Side-chain edits to a minibinder against a gammaproteobacterial acetyltransferase

The surface covered by the binder on this acetyltransferase from Gammaproteobacteria comprised an aromatic helix end, a short strand leading into a loop with two arginines, and parts of two further helices. The binder was a helical minibinder of 94 residues. All structures and changes in binding described here came from computation, and none from experiment.

Target sequence: MEIVKARIEQLDVISPLFDAYRVFYGQESNLSVAREFIESRLNNNESVIFLALDDEGNGLGFTQLYPSFSSVSAARTWVLNDLFVSDTARRQGVAKKLMDAAKDMGLEDKVKGLALETAESNKNAQKLYESLGYERESGTYHYFLQLQANHTV

Starting binder sequence: QDLDELLREAGEVARALGGRPPDEATKRELGDYLQQFFIAYDLSEEEDDDDLPAAFRYAHGFVIRRRPEDRAEAERLVASVRNPERRRRLEAML

Predicted complex (target, then binder):
């Protein structure tokens, strides 16, 4: 198994994984939508994707990070927005290796840190992230303003 | 153990739906359980049960979309799950 920082050349390996990720959350499978979204992120340098590959080059999982900043700290950060492990991963510790690659990028780039969000009810995710050194923060609300005329779900 | 809690929580949500399709908040909750199950399974040192992740994925897909092919695949895969408590929890989703 190998972890790579994805480039546009891996688009056809990433796209099915991202499609499956969206399907977990109730979206219909749509490879064209998945492919176009990932292509745009990579071509515009709007995300970084780490991809886990088996020895045959098949995708085992991915994590996607979005650039962010702390204005008060005057520092760059990363948001680890997506983490997905395929059901074919065969207990290789793919999730940990993907998150380690994200951390190593942050250290190399000398960012302030990595941020993520998980549901309060998701104790398994909380245990994983705390085991990797993340600390839970509190004291803020998250607000969302819907701006699309047709609400998409 | 973490796997068992994720299956239990997903099963309780599926039972509460009573065959109705989930709303968007419920789809997110079920998606979170499935995603975390795959991550926890990947990190687990438990003895292999190769059919368990696929069985959960298809049971989940049936609950989300009510498609007969997802149910049929889930029934086949659930029958091969070796742990009887985990098998029963997945059966409750169908």
């Amino acid at each position: 198994m190998e972890i790579v920082k994805a480039r546009i050349e891996q688009l056809d390996v990433i796209s099915p994984l991202f499609d499956a990720y969206r399907v977990f959350y109730g979206q219909e499978s749509n490879l064209s939508v998945a492919r176009e979204f990932i292509e745009s992120r990579l071509n515009n340098n709007e995300s970084v994707i780490f991809l886990a590959l088996d020895d045959e080059g098949n995708g085992l999982g991915f994590t996607q990070l979005y650039p962010s900043f702390s204005s008060v700290s005057a520092a760059r950060t990363w948001v680890l927005n997506d983490l997905f492990v395929s059901d074919t991963a065969r207990r290789q510790g793919v999730a940990k290796k993907l998150m380690d690659a994200a951390k190593d990028m942050g250290l190399e780039d000398k960012v302030k840190g990595l941020a993520l969000e998980t549901a309060e009810s998701n104790k398994n995710a909380q245990k994983l992230y705390e085991s990797l050194g993340y600390e839970r923060e509190s004291g803020t609300y998250h607000y969302f303003l819907q701006l699309q005329a047709n609400h998409t779900v | 153990q973490d796997l068992d809690e994720l299956l239990r929580e997903a099963g309780e949500v599926a039972r509460a739906l009573g065959g109705r399709p989930p709303d968007e908040a419920t789809k997110r909750e079920l998606g979170d359980y499935l995603q975390q199950f795959f991550i926890a399974y990947d990190l687990s040192e438990e003895e292999d049960d190769d059919d368990l992740p696929a069985a959960f994925r298809y049971a989940h897909g049936f609950v989300i979309r009510r498609r007969p092919e997802d149910r049929a695949e889930a029934e086949r895969l659930v029958a091969s799950v070796r742990n009887p408590e985990r098998r029963r929890r997945l059966e409750a989703m169908l």

In the starting model, the binder's second helix made most of the contacts, reaching the target's aromatic Phe24 and Tyr25, the strand at Leu83, the stretch from Arg91 to Ala95 and the region around Ala125. Its third helix lay by target Phe24 and Asp87, and its amino-terminal end by target Asn124. Each step edited the template, meaning the most favorable design up to that point, and was judged against it. Edits always refer to binder residues.

The first step, Gln35Phe, gave a poorer predicted binder. The glutamine, in the second helix, had hydrogen-bonded to target Tyr25 and to the backbone of Leu83. Phenylalanine rested against Leu83 but had no polar group with which to replace those bonds. Their loss probably outweighed the gains elsewhere, which included a salt bridge from binder Asp50 to target Arg90. The edit was dropped.

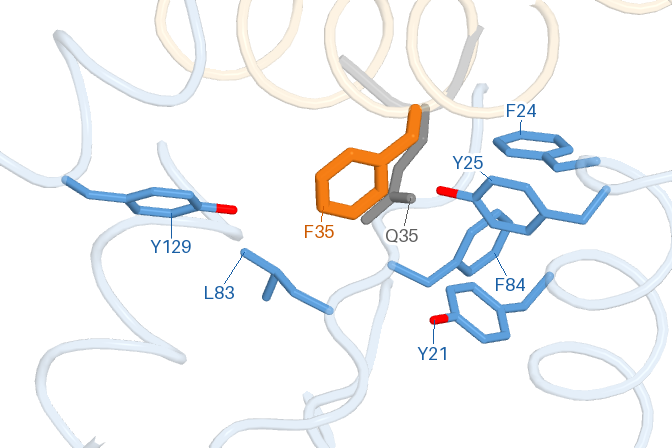
Gln35Phe is shown with the old side chain in gray, the new one in orange and target residues, including Tyr25, Leu83 and Phe84, in blue. Only one of the repeated predictions is pictured each time, with dashes for its possible hydrogen bonds; the text counts only contacts that most of the models share.

With Asp2Phe, the modelled interface deteriorated sharply. The aspartate, in the loop ahead of the first helix, had touched target Asn124 and formed a salt bridge with Lys127. The variant could not be placed reliably on the target, so its contacts were unknown. Exchanging a charge pair for a hydrophobic ring in polar surroundings may have been the cause, and Asp2 stayed.

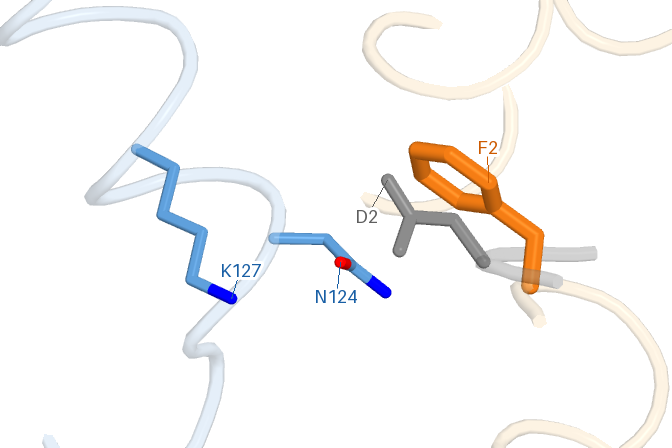
Asp2Phe is shown beside target Asn124 and Lys127.

Gln36Arg, in the second helix, was predicted to bind worse. Glutamine had fitted against target Asn122 and Ala125, with a hydrogen bond to the Ala125 backbone. The longer arginine still met Asn122 but bonded to Ser121 instead. Some new contacts appeared elsewhere, while binder Leu6, Ile39 and Leu43 lost touch with target Asn124, Ala95 and Gly93, respectively. This suggested that accommodating the arginine disturbed the seating of the binder, and the template was left as it was.

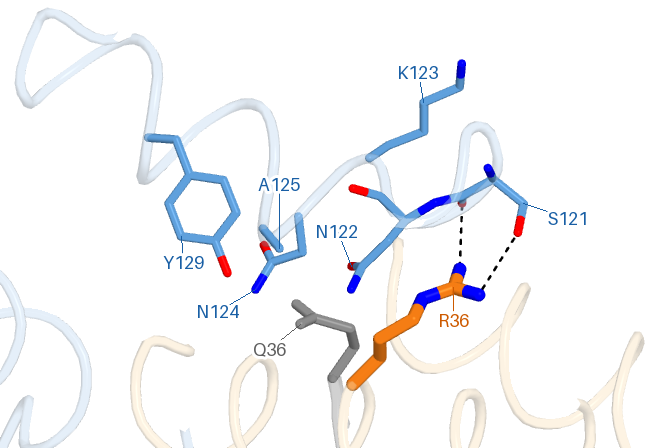
Gln36Arg appears with target Ser121, Asn122, Asn124 and Ala125.

Leu34Tyr made the design a poorer predicted binder and was set aside. Both side chains lay against target Phe24 from the second helix, but with tyrosine present, binder Phe38, one turn along, lost its contacts with target Phe24 and Ser86. The larger ring seemed to displace a neighbor without finding a new partner of its own.

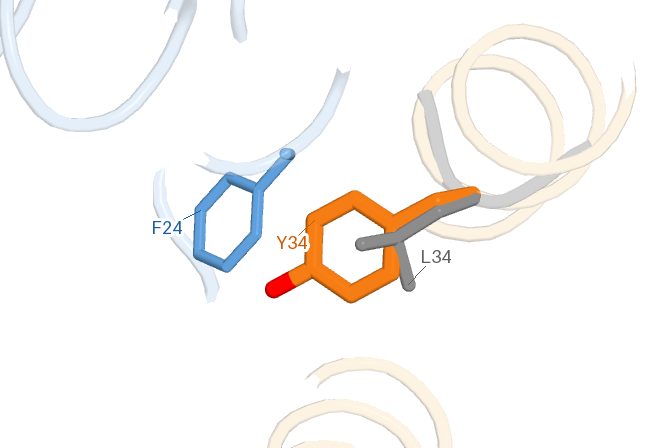
Leu34Tyr is drawn next to target Phe24.

The next step, Leu43Phe, was predicted to bind much worse. At the end of the second helix, leucine had nestled against target Gly93 and Leu128. No dependable bound arrangement emerged for the variant. Since a contact with glycine brings a side chain close to the target's backbone, there may have been too little room for a rigid ring. Leucine was retained.

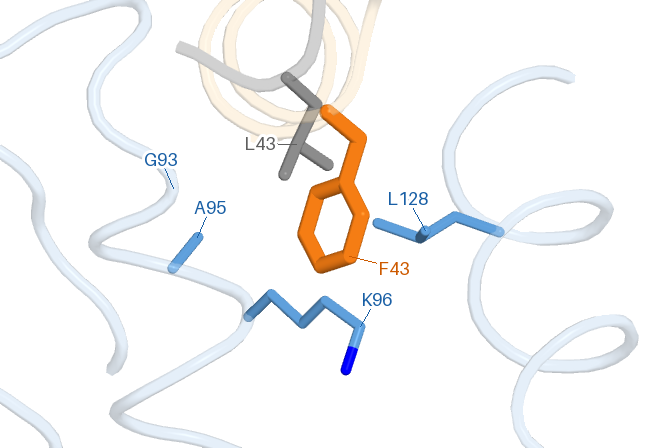
Leu43Phe is shown among target Gly93, Ala95, Lys96 and Leu128.

Tyr41Gln produced a far poorer predicted binder and was also discarded. The tyrosine, on the second helix, had lain against target Arg91, and without it the binder's position became uncertain. An aromatic ring offers a broad face to arginine's long chain and flat charged group, which a flexible glutamine probably could not reproduce.

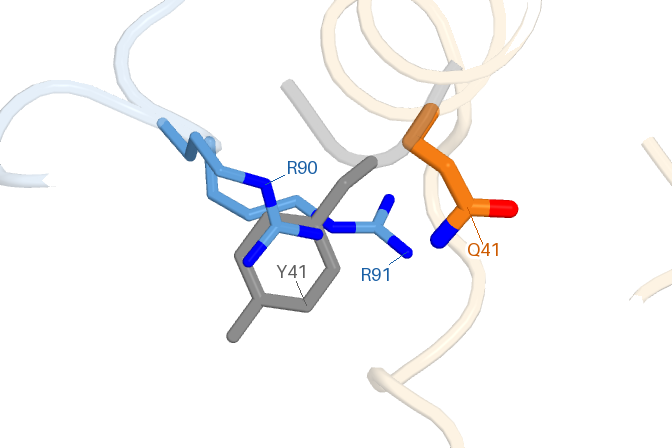
Tyr41Gln appears beside target Arg90 and Arg91.

With Arg65Phe, the modelled interface improved. The arginine, on the third helix, had only grazed target Val23, Gly26, Gln27 and Glu28, whereas phenylalanine settled against all of them. The ring probably suited the valine and the adjoining loop better than a flexible, strongly hydrated side chain did. Elsewhere, binder Gln36 gained hydrogen bonds to target Asn122 and Asn124 while giving up close contact with Ala125, and binder His60 no longer pressed against target Phe24. This design became the template.

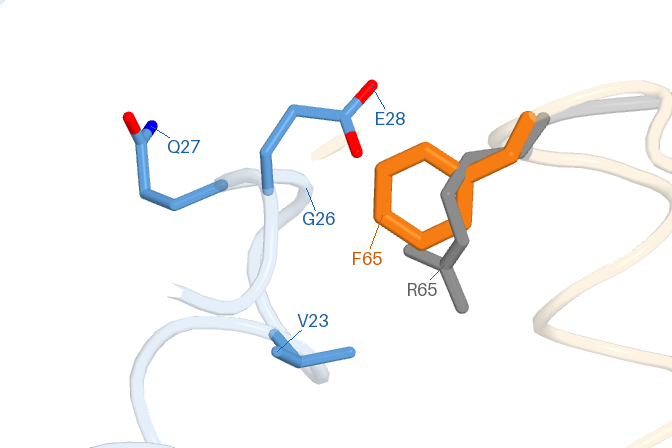
Arg65Phe is shown with target Val23, Gly26, Gln27 and Glu28.

Asp48Trp left predicted binding about the same. In the current template this aspartate, in the loop after the second helix, made only glancing contact with target Arg91. Tryptophan leaned on both Arg90 and Arg91, but other contacts shifted in both directions, with binder Gln36, for example, regaining target Ala125 and losing Asn122. The gains and losses may have cancelled, and the edit was not kept.

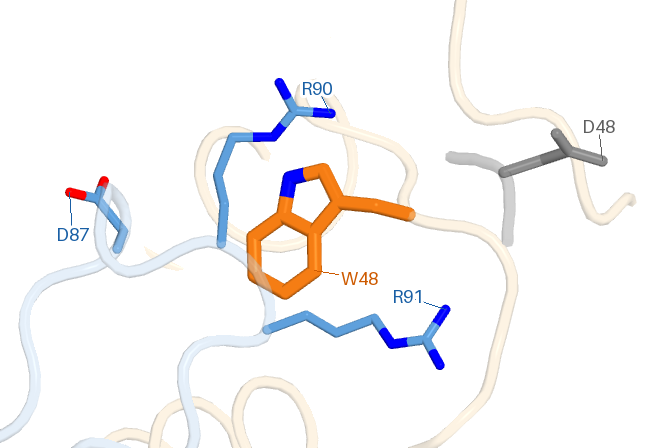
Asp48Trp is shown near target Asp87, Arg90 and Arg91, with the old binder laid onto the new pose.

Gln35Asn gave a better predicted binder. In the template, glutamine had bonded to the backbone of target Leu83 and touched Phe84. Asparagine, shorter by one methylene, preserved the backbone bond and fitted against target Phe24 and Tyr25. Farther along, binder Leu43 reached target Ala95 and binder Ser44 made a backbone hydrogen bond to target Arg91, although binder Gln36 lost its bonds to target Asn122 and Asn124. The shorter amide may have let the second helix sit more snugly. The edit joined Arg65Phe in the template.

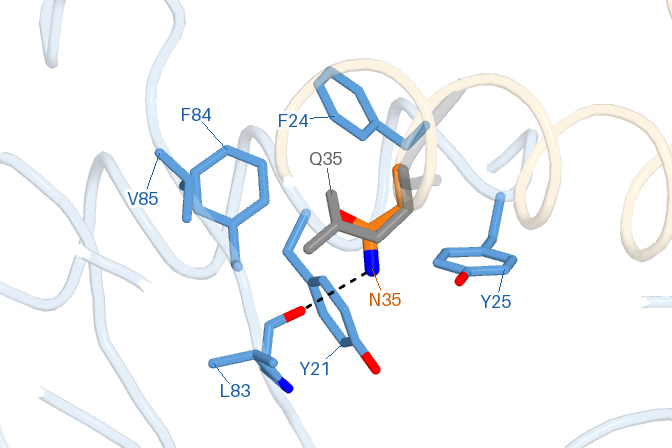
Gln35Asn appears among target Phe24, Tyr25, Leu83 and Phe84.

After Gly31Leu, the modelled interface deteriorated greatly. This second-helix glycine had just brushed target Phe24 and Tyr25, and the leucine variant had no trustworthy placement. What looked like a space to fill may have been clearance that the helix needed to approach the aromatic pair. Glycine remained.

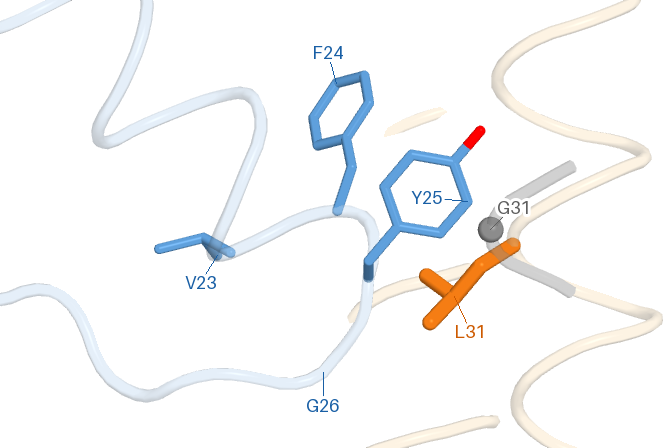
Gly31Leu is drawn with target Val23, Phe24, Tyr25 and Gly26.

Asp42Leu was predicted to bind far worse and was rejected. From the second helix, the aspartate had tucked against target Val85, Gly93 and Val94 and hydrogen-bonded to the backbone from Gln92 through Ala95. Backbone NH groups at the start of a helix form a natural site for a carboxylate. Leucine, although similar in shape, could not accept those bonds, which probably explained why no convincing complex was obtained.

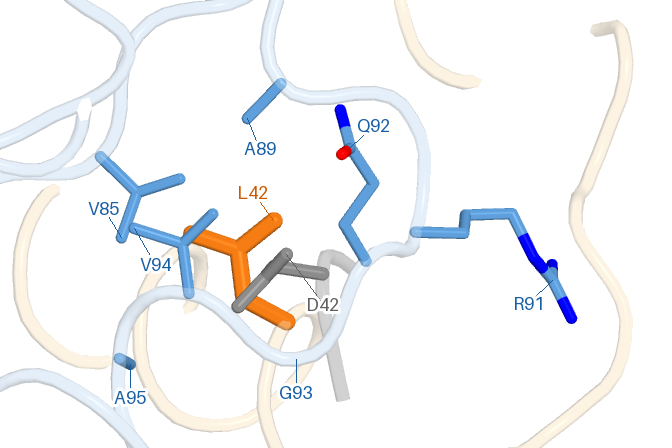
Asp42Leu is shown by target Val85 and Arg91 through Ala95, with the variant laid onto the earlier design's pose.

Asp50Gln made no appreciable difference to predicted binding. The aspartate, on the third helix, formed a salt bridge with target Arg90 in this template, while glutamine found no lasting partner. Binder Ser44 and Asp48 also lost contacts with target Arg91. These interactions apparently contributed little on balance, perhaps because water competed for them. The template kept Asp50.

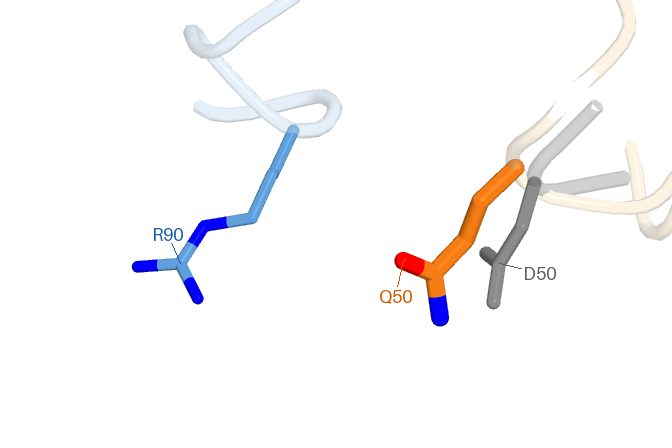
Asp50Gln appears next to target Arg90.

With Arg57Tyr, the design was predicted to bind about as well as before. The third-helix arginine had rested on target Phe24 and paired with Asp87, and tyrosine kept only the Phe24 contact. Either the salt bridge was worth little or the aromatic contact made up for it. The edit was not carried forward.

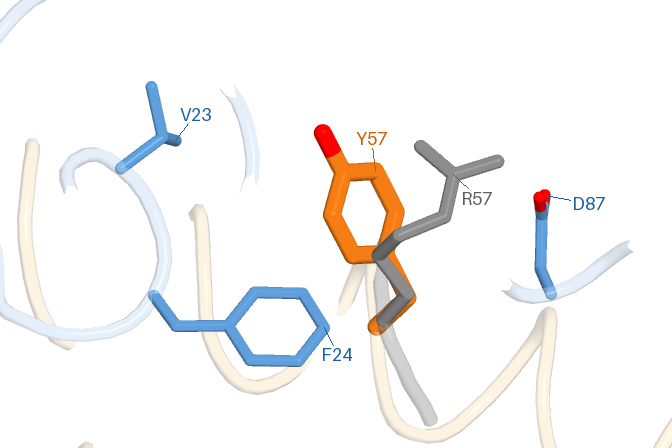
Arg57Tyr is shown with target Val23, Phe24 and Asp87.

Lys27Ile + Asp49Trp left the modelled interface about as favorable as the template's. At position 27 in the second helix, lysine's contact with target Gly26 gave way to an isoleucine contact with Tyr25. Loop position 49 had no consistent contact with the target before or after. Binder Asn35 lost target Tyr25, while gains included a bond from binder Gln36 to the backbone of target Ala125. The effects of the two edits could not be separated, and neither was adopted.

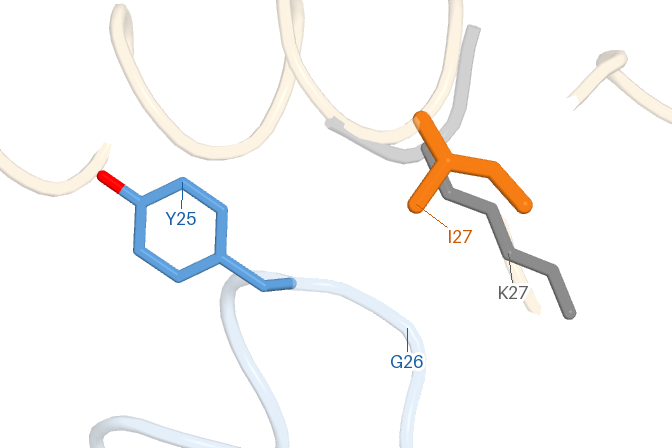
Lys27Ile is drawn beside target Tyr25 and Gly26.

Lys27Phe yielded a poorer predicted binder. The ring maintained lysine's contact with target Gly26 and added Tyr25, while binder Asn35 again lost touch with that tyrosine. Because the same loss had accompanied isoleucine without an overall penalty, the contacts did not fully explain the result. Lysine stayed in place.

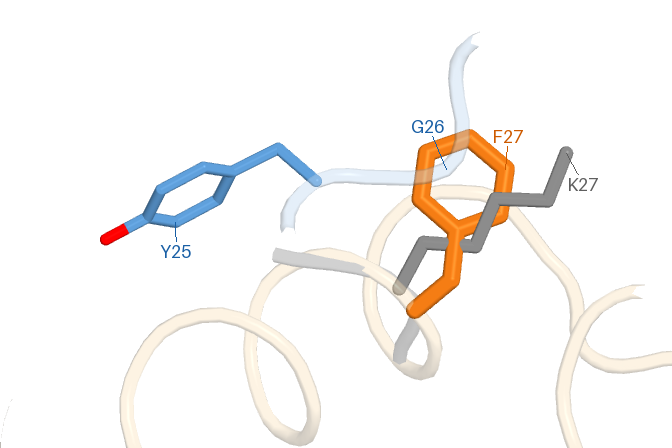
Lys27Phe is drawn beside target Tyr25 and Gly26.

Phe38Tyr + Ala54Lys was predicted to bind better. On the second helix, tyrosine preserved phenylalanine's contacts with target Phe24, Ser86 and Asp87 and added a hydrogen bond to Asp87. On the third, lysine reached the same aspartate from a position where alanine had made no regular contact. A hydroxyl donor and a nearby positive charge both plausibly suited the carboxylate, although the lysine showed no salt bridge. Neither edit was tested alone, so the gain belonged to the pair, and both entered the template.

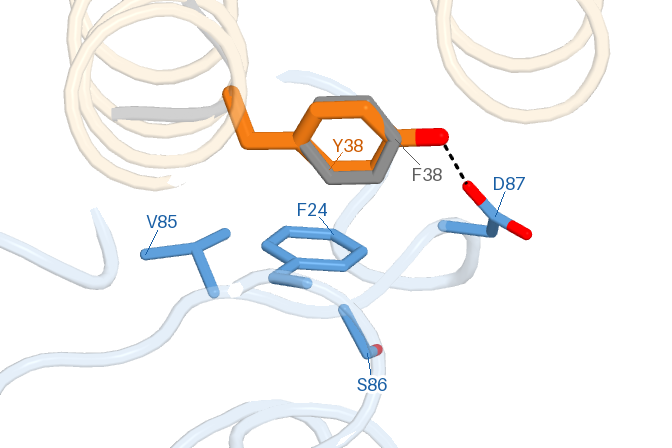
Phe38Tyr appears with target Phe24, Val85, Ser86 and Asp87.

With His60Ile, the modelled interface deteriorated. The third-helix histidine had hydrogen-bonded to the backbone of target Phe24, whereas isoleucine did not steadily engage the target at all. Binder Leu43 also lost target Ala95, and binder Phe65 lost target Val23. The histidine's bond may have helped to hold the helix in position, and it was retained.

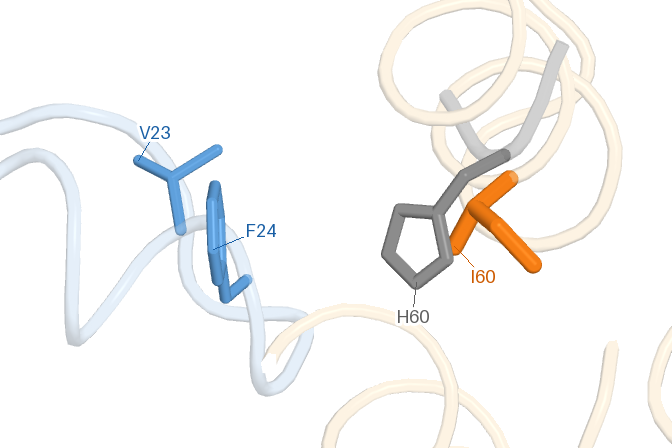
His60Ile is shown beside target Val23 and Phe24.

The best design overall carried Gln35Asn + Phe38Tyr + Ala54Lys + Arg65Phe. It was predicted to bind far better than the starting design, and its interface was modelled with confidence.

Final binder sequence: QDLDELLREAGEVARALGGRPPDEATKRELGDYLNQFYIAYDLSEEEDDDDLPKAFRYAHGFVIFRRPEDRAEAERLVASVRNPERRRRLEAML

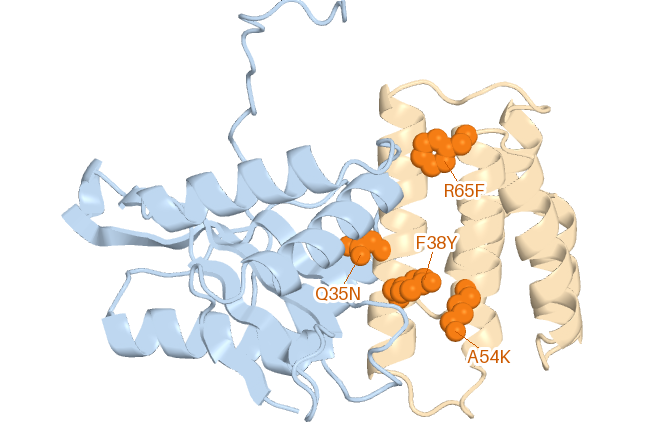
The whole final complex is shown with the target in pale blue, the binder in pale orange and the side chains that differ from the start as orange spheres.

Taken together, the predictions favored a binder whose second helix carried the interface and whose polar side chains met the target's backbone. That meant a carboxylate at binder position 42 for target Gln92 through Ala95, a short amide at 35 for target Leu83 and, from the third helix, histidine at 60 for target Phe24. They favored aromatic rings at particular sites: binder Tyr41 against target Arg91, binder Phe65 over target Val23 and the following loop, and binder Tyr38, together with Lys54, at target Asp87. The salt bridges from binder positions 50 and 57 could each be given up with little predicted change.

The predictions disfavored added bulk along much of the second helix, where glycine at 31, leucine at 34 and 43, and glutamine at 36 all fared better than the larger replacements tried, as did lysine at 27 compared with phenylalanine. They also argued against replacing the polar side chains at binder positions 2, 35, 42 and 60 with hydrophobic ones, with the heaviest of those penalties at Asp2 and Asp42.